# Side-chain choices in a minibinder against a bacterial SRPBCC family protein

The target, a bacterial SRPBCC family protein: MHRFATAIALFSAAPVAAEVVETRADGFVTRDTVTVATTSMKTWLALTKPGDWWTDAHTWSGDASNMTLVPQAGGCFCEKVPGEDRKDGFSLDGSVQHMTVIQSYPLKVLRMRGGLGPLQGEPATGVLTITLKGVEGGTRVLWEYNVGGPMRYKIDEISKAVDGVMTQQLRALRDHLGPLDTAEDRETAATENPSPDSLEAEIDSLGQD

The starting minibinder, 65 residues long: MFTPEQRRQRREIKRELRRLRRKLERSDNPEARWAFYHAEEALRAGAAPRHFGWALRSLRGLLAR

Structure prediction before any mutation:
């Protein structure tokens, strides 16, 4: 039982099947958390490269490597939808905007607005807030998705569907970065990755920016 | 604009989604429900047939048992 913040006690139950934490007449909130055996810097950088870990089955193109994320306000979490080759040698690619970044506090919070997946065709939208917190041996990642507005879907059905996919993507991120395990995590963390002291980390740390 | 072959493929996809909807109504699998809603929205948004293959294979697998 930890005393880092009183708010931690609000999530004492393991969030597995019932991670729809609120429902309303025209909206719902999903929430899930994982803990990864790496630094907040590496976790942040992975968040900005969804193509490395997002599930192909939960994309519009069928290939997560078509996804990009610009982690600054107004930046796009977008997906290229490759076009077919044309007789004149040009390809006309489509695109999908999954979300737009509305707040970016590196290493701490990434907040984005958008209606994921089937919500794309609805007036409803959502705000996904991703929060990073340092913990012993790693980083805790909290995903909270607050959806609201008119939609053709029944709330009790779409909320469970959304919760399932959000959980899958958060677990894909966890598996990409390494889940926190005391013995394995100690070994991995102890040997690593001074290379995140690389150019990007150096730029970030030099100016306190 | 879709070619005649693409239009036929889209009709086949639409027909299959209608059939899979009946299986989905008897299922409590939220992942299958997401895959179905995603495929429906892709069809409404004008996605080319080649972008449906992976979604349909996933949905069939989820509803098989």
């Amino acid at each position: 039982m930890h005393r880092f913040a009183t708010a931690i006690a609000l999530f004492s139950a393991a969030p597995v099947a019932a991670e729809v934490v609120e429902t309303r007449a025209d909206g719902f909130v999903t929430r899930d958390t994982v803990t990864v055996a790496t630094t907040s810097m590496k976790t942040w950088l992975a968040l900005t490269k969804p193509g490395d870990w997002w599930t192909d089955a939960h994309t519009w193109s069928g290939d997560a490597s078509n996804m990009t994320l610009v982690p600054q306000a107004g930046g796009c979490f977008c997906e290229k939808v490759p076009g077919e080759d044309r007789k004149d040698g040009f390809s006309l690619d489509g695109s999908v905007q999954h979300m737009t970044v509305i707040q970016s506090y590196p290493l701490k919070v990434l907040r984005m607005r958008g209606g994921l997946g089937p919500l794309q065709g609805e007036p409803a939208t959502g705000v996904l807030t991703i929060t990073l917190k340092g913990v012993e041996g790693g980083t805790r990642v909290l995903w909270e998705y607050n959806v609201g507005g008119p939609m053709r879907y029944k709330i009790d059905e779409i909320s469970k569907a959304v919760d399932g996919v959000m959980t899958q993507q958060l677990r894909a991120l966890r598996d990409h970065l390494g889940p926190l395990d005391t013995a394995e995590d100690r070994e991995t963390a102890a040997t690593e990755n001074p290379s995140p002291d690389s150019l990007e980390a150096e730029i970030d740390s030099l100016g306190q920016d | 604009m879709f070619t005649p072959e693409q239009r036929r493929q889209r009709r086949e996809i639409k027909r299959e989604l209608r059939r899979l909807r009946r299986k989905l109504e008897r299922s409590d699998n939220p992942e299958a429900r997401w895959a179905f809603y995603h495929a429906e929205e892709a069809l409404r948004a004008g996605a080319a047939p080649r972008h449906f293959g992976w979604a349909l294979r996933s949905l069939r697998g989820l509803l098989a048992r």

The site on the target had a largely nonpolar centre, formed by Leu116, Gly117, Pro118 and a helix bearing Ile158, Ala161, Val162 and Val165. Around it lay loops containing Asp56 to Gly62, Val81 to Glu84, and Arg152 and Tyr153. The binder faced the centre with helix 2 and reached the first two loops with helix 3.

All structures and mutation effects here were computed predictions, not measurements. Each mutant was compared with the parent sequence, meaning the best design up to that point.

## Helix 2 beside target Trp60

Glu31→Gln/His38→Ser/Glu41→Gly sent computed binding sharply down. In the parent sequence, binder Glu31 hydrogen-bonded to target Gln168, while binder His38 and Glu41 rested against target Trp60. The mutant could not be placed reliably on the target. Lost packing and a helix-loosening glycine were plausible causes, but no single mutation could be blamed.

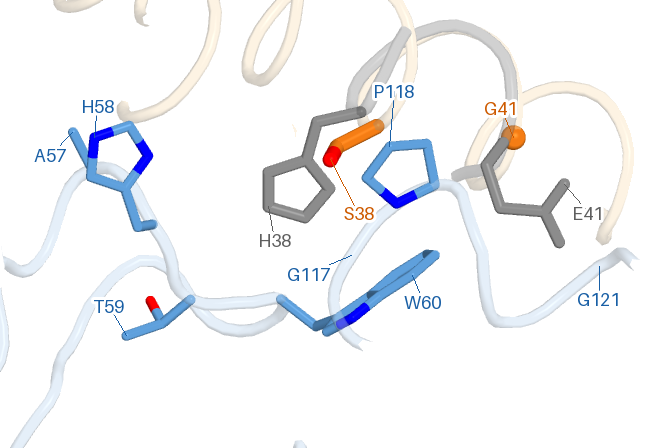
His38→Ser/Glu41→Gly near target Trp60 and Pro118, with old side chains gray, new ones orange and target residues blue. Dashes in these pictures mark polar contacts in a single prediction; the text follows the consensus of the predictions, so the two can differ.

Glu41→Asp left computed binding about level and was not kept. Glutamate had packed against target Trp60 and Pro118, close to the negative Glu122. The shorter aspartate only grazed that surface, so reduced repulsion may have offset reduced packing.

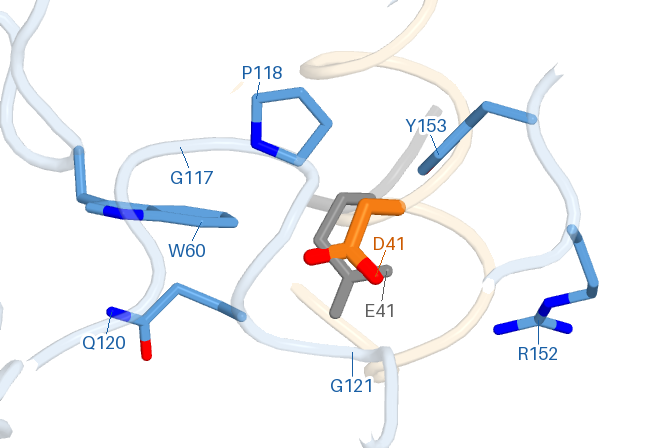
Glu41→Asp beside target Trp60, Pro118 and Gly121.

## The loops around the centre

With Arg50→Lys/Trp54→Ala, computed binding went up, and this mutant became the parent sequence. On helix 3, Arg50 had formed a salt bridge with target Glu84; lysine still lay against Glu84 and hydrogen-bonded to the target backbone at Gly83. Alanine preserved the tryptophan's contacts with target Ala57 and Gly62 and added Asp56. A small side chain may have let the helix settle closer, although the two effects were not separated.

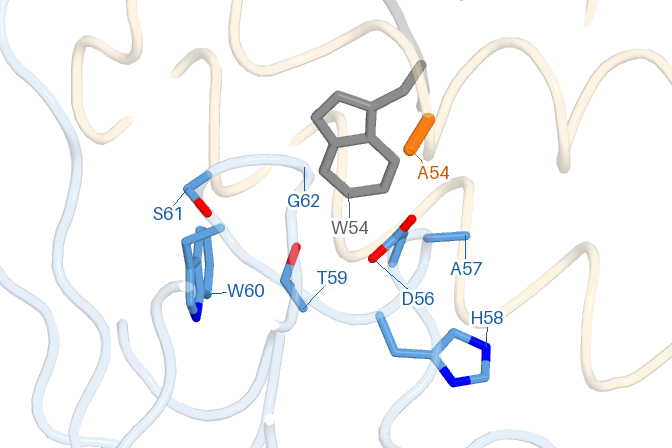
Trp54→Ala against the target loop from Asp56 to Gly62.

Arg33→Glu/Glu41→Asp/Arg44→Lys was expected to hurt greatly, and no dependable binding arrangement emerged. Binder Arg33, on helix 2, had lain against target Glu157 and Ala161, so glutamate there could have met repulsion. The other mutations preserved charge, near target Trp60 and Arg152 respectively, and Asp41 alone had been tolerated earlier. That made the charge reversal a suspect, though an unproven one.

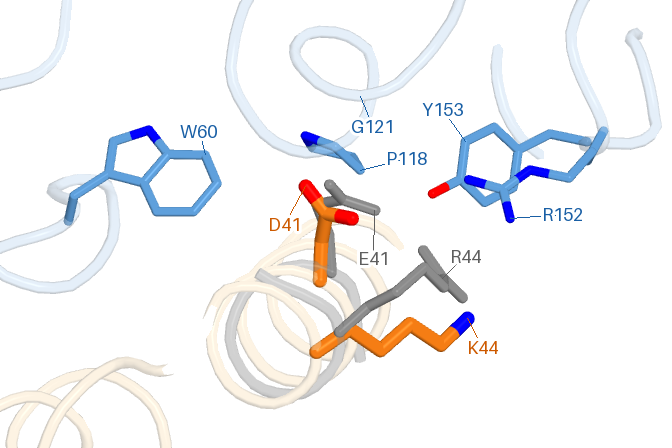
Glu41→Asp/Arg44→Lys with target Trp60, Pro118, Arg152 and Tyr153.

Computed binding went down for His38→Phe/His51→Leu. Both histidines had hydrogen-bonded to the target backbone, His38 at Thr59 and His51 at Ser61 and Pro82. Their replacements still touched target Trp60 and Val81 respectively, but neither side chain could bond to an exposed loop backbone. Binder Gln6 and Lys50 also lost their hydrogen bonds, so the cost may have been spread across the loops.

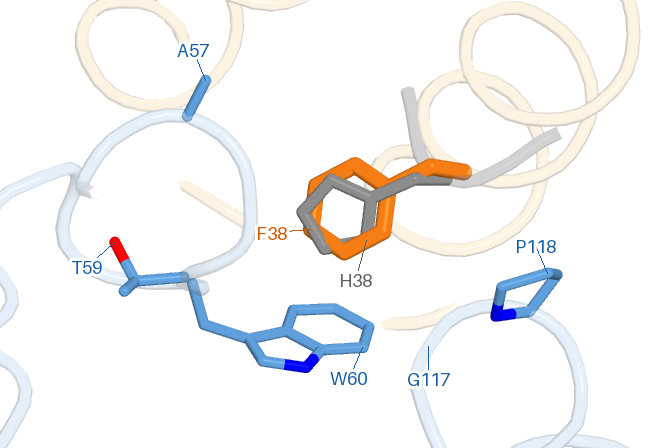
His38→Phe next to target Thr59, Trp60 and Gly117.

Arg44→Trp was expected to hurt. It removed a positive charge from helix 2 near target Arg152, which might have relieved repulsion, but the tryptophan found no stable partner. The contacts did not explain the decline.

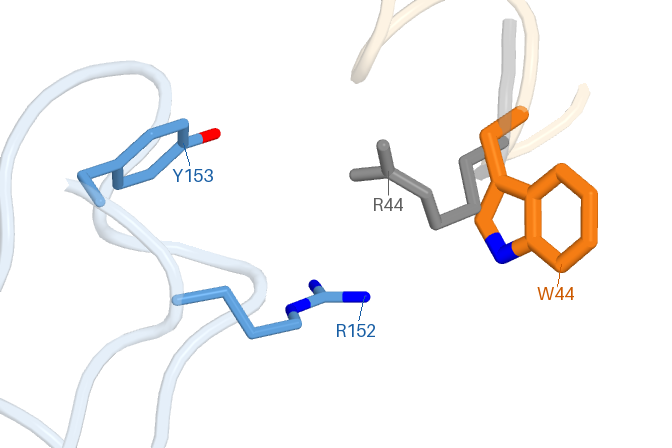
Arg44→Trp near target Arg152 and Tyr153.

Lys50→Leu lowered computed binding. Leucine stayed against target Glu84 but could not hydrogen-bond to Gly83, and binder His38 lost its bond to target Thr59. A positive, hydrogen-bonding side chain probably suited this acidic loop better than a hydrocarbon.

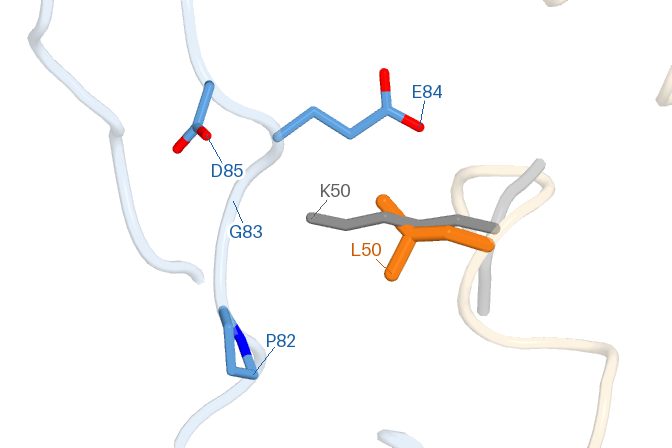
Lys50→Leu beside target Gly83 and Glu84.

Ser58→Ala made little difference to computed binding and was not adopted. Either side chain, on helix 3, merely brushed target Ala57. The bond from binder His38 to target Thr59 disappeared here too, suggesting that it was dispensable by itself.

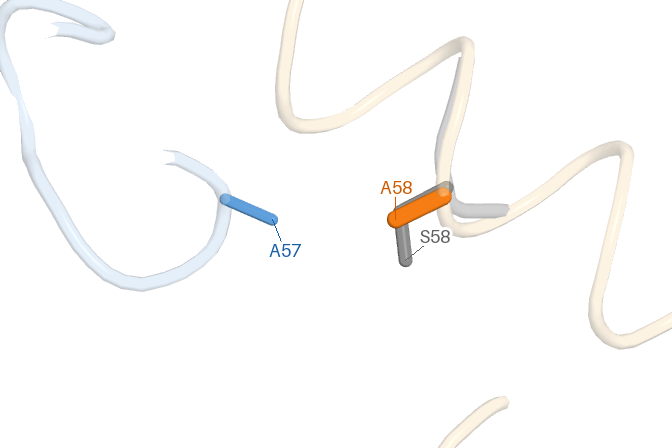
Ser58→Ala opposite target Ala57.

For His51→Phe/Ala55→Ser, computed binding held steady, and the parent sequence stayed. Phenylalanine gave up the histidine's hydrogen bonds but covered target Ser61, Val81 and Pro82, while binder position 55 remained at the fringe of target Ala57. Binder His38 and Lys50 lost their bonds to the target backbone, whereas Glu41 gained a salt bridge with target Arg152. Ring packing and the new charge pair may have compensated.

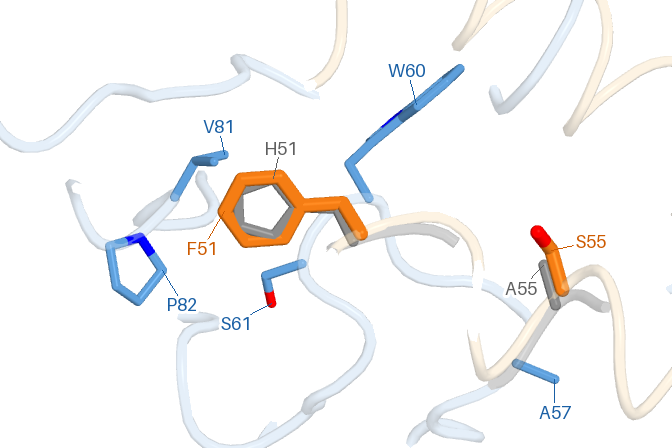
His51→Phe/Ala55→Ser with target Ala57, Ser61, Val81 and Pro82.

## Helix 2 across the centre

Glu31→Asn raised computed binding and was carried forward. The shorter, neutral side chain kept the hydrogen bond to target Gln168 and now lay against Gly164. Because glycine leaves an open patch on a helix surface, a closer fit was a reasonable explanation.

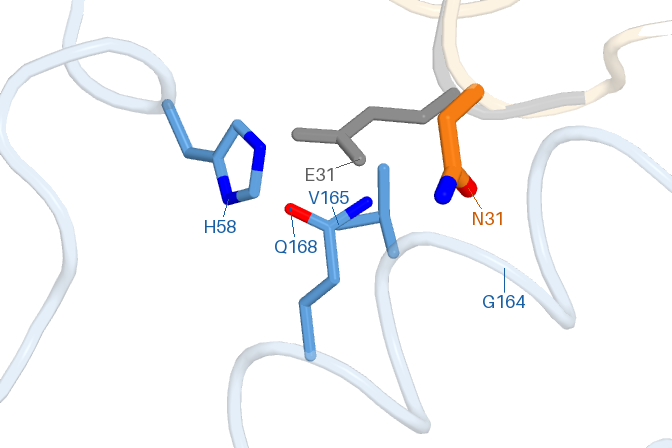
Glu31→Asn facing target Gly164, Val165 and Gln168.

Tyr37→Val/Glu41→Val/Ala54→Met brought a large fall in computed binding, with no trustworthy model of the complex. Binder Tyr37 had nestled among target Pro118, Tyr153 and Ile158 and hydrogen-bonded to Glu157. Short, branched valines probably could replace neither that ring nor the reach of Glu41 to target Trp60, and methionine may have crowded target Asp56 and Gly62. Their separate costs remained unknown.

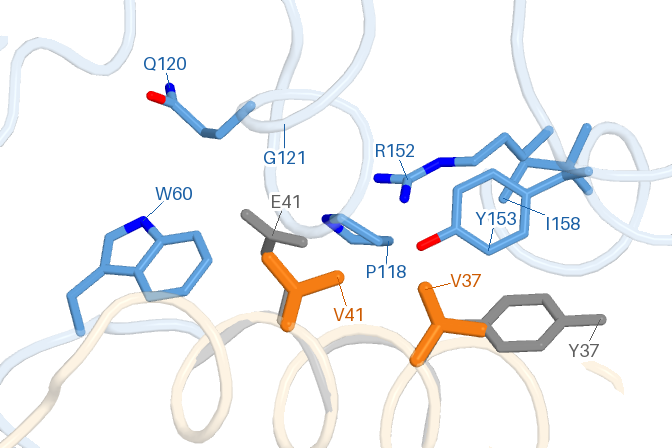
Tyr37→Val/Glu41→Val, laid onto the earlier design's pose, near target Trp60, Pro118, Tyr153 and Ile158.

Ala42→Met was expected to help, and it entered the parent sequence. Both residues touched target Trp60, but the long, flexible methionine probably covered more of the indole ring. Binder Arg44 also came to rest against target Arg152.

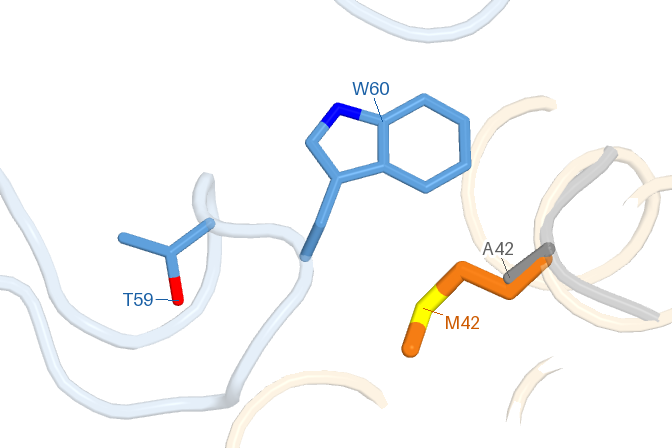
Ala42→Met beside target Thr59 and Trp60.

Arg33→Asn/Tyr37→Phe was predicted to be roughly neutral and was not retained. It removed the arginine's salt bridge and the tyrosine's hydrogen bond, both to target Glu157. Phenylalanine kept the ring contacts with target Pro118, Tyr153 and Ile158 and added Ala161. The ring thus appeared more important than the polar links, although a new bond from binder Glu41 to the backbone of target Gly121 may have compensated.

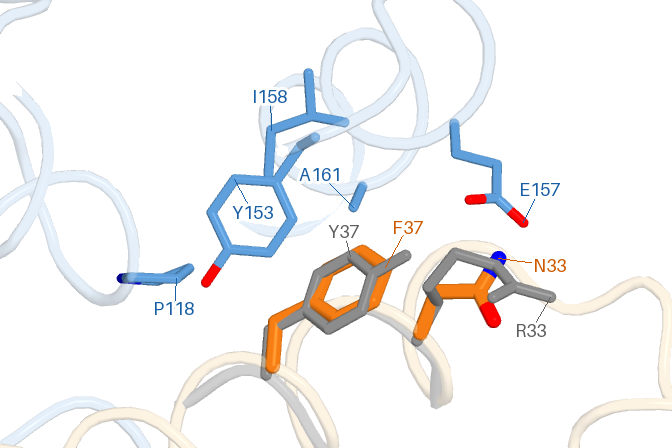
Arg33→Asn/Tyr37→Phe with target Pro118, Tyr153, Glu157 and Ala161.

Computed binding went up with Pro30→Gly/Asn31→Glu/Ala35→Ile, which became the parent sequence. Glycine largely gave up the proline's contact with target Lys160. The restored Glu31 hydrogen-bonded to target His58 and lay against Val165 and Gln168, while Ile35 reached His58 from a position that had lacked a steady contact. Binder Arg33 lost its salt bridge to target Glu157. Since asparagine had outranked glutamate as a single change, the gain probably depended on the altered neighbours, perhaps through the new engagement of His58.

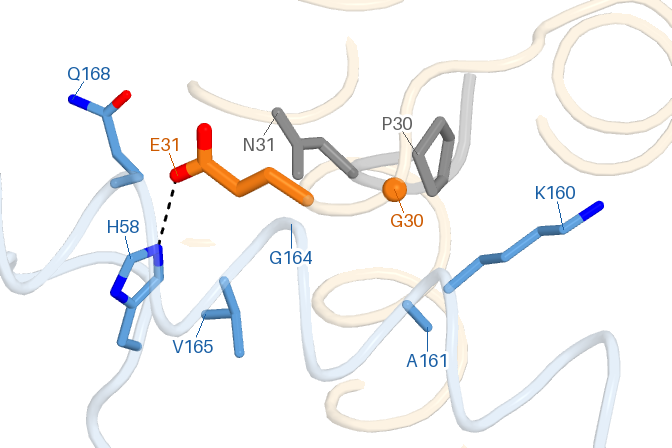
Pro30→Gly/Asn31→Glu near target His58, Lys160, Val165 and Gln168.

Trp34→Val drove computed binding far down. The tryptophan had spanned target His58, Leu116, Gly117, Pro118, Ala161, Val162 and Val165, of which valine reached only Pro118, Ala161 and Val165. Binder Glu31 also lost packing, and Tyr37 lost its hydrogen bond. This single mutation suggested that nonpolar character was insufficient and that the centre needed a broad ring.

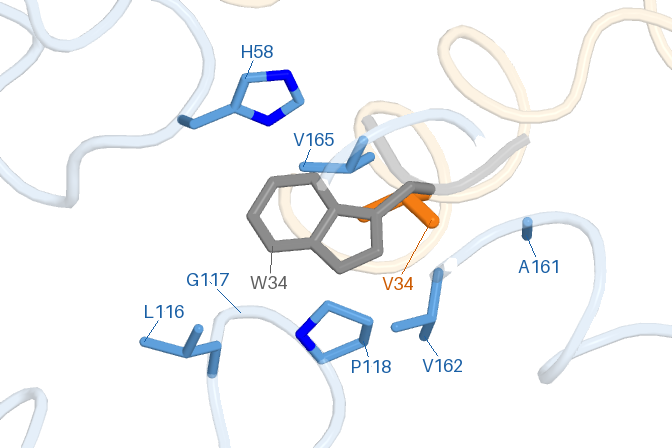
Trp34→Val among target Leu116, Pro118, Ala161, Val162 and Val165.

## The rim at target Ala57 and Arg152

Ser58→Val left computed binding essentially unchanged and was not kept. Valine made fuller contact with target Ala57, and binder Arg33 regained contact with target Glu157, while binder His38 lost packing against target Thr59. As with alanine, this edge position seemed permissive.

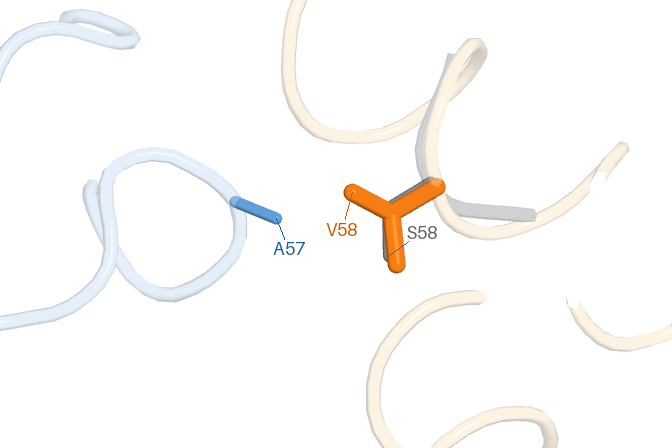
Ser58→Val opposite target Ala57.

Arg44→Met was expected neither to help nor to hurt, so arginine remained. Methionine had no lasting target contact, shedding both a hydrogen bond to target Tyr153 and the like-charge approach to Arg152. These effects may have cancelled. Tryptophan had also lacked contacts yet ranked below its parent, perhaps because of its bulk or the different sequence background.

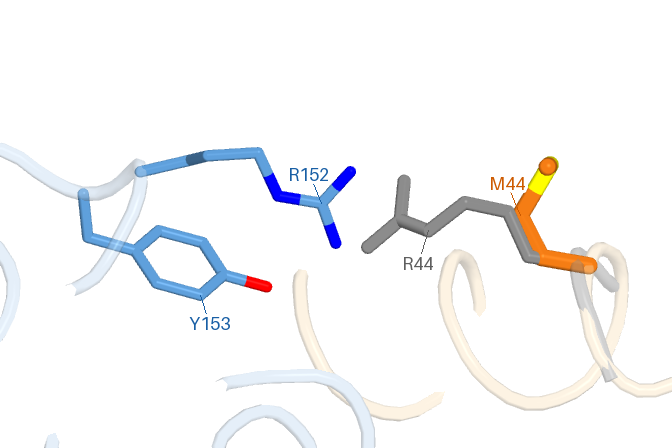
Arg44→Met near target Arg152 and Tyr153.

## The whole interface

The best design of the series: MFTPEQRRQRREIKRELRRLRRKLERSDNGEARWIFYHAEEMLRAGAAPKHFGAALRSLRGLLAR

It ranked far above the start in computed binding, and its interface was predicted with confidence. It carried Pro30→Gly/Ala35→Ile/Ala42→Met/Arg50→Lys/Trp54→Ala, with position 31 back at glutamate.

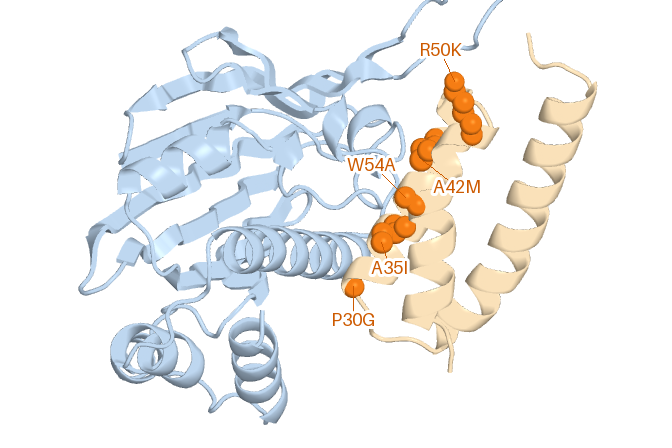
The final complex, with the target pale blue, the binder pale orange and side chains that differ from the start as orange spheres.

The predictions favored an aromatic core on binder helix 2: tryptophan at 34 across the target's nonpolar centre, and tyrosine or phenylalanine at 37 against target Pro118, Tyr153 and Ile158. Around target Trp60, they favored methionine at binder position 42, alongside His38 and Glu41. Position 31 suited a hydrogen-bonding side chain, either asparagine or, together with Gly30 and Ile35, glutamate directed at target His58.

On helix 3, the favored combination was lysine at 50 for target Gly83 and Glu84, a ring at 51 against target Val81, and a small alanine at 54. Binder positions 44 and 58 allowed some variation. The predictions argued against shrinking Trp34 to valine, placing leucine at 50 or tryptophan at 44, and making both binder histidines nonpolar. They also strongly disfavored the combined mutations that shortened position 41 together with 37 or 38, or together with a charge reversal at 33.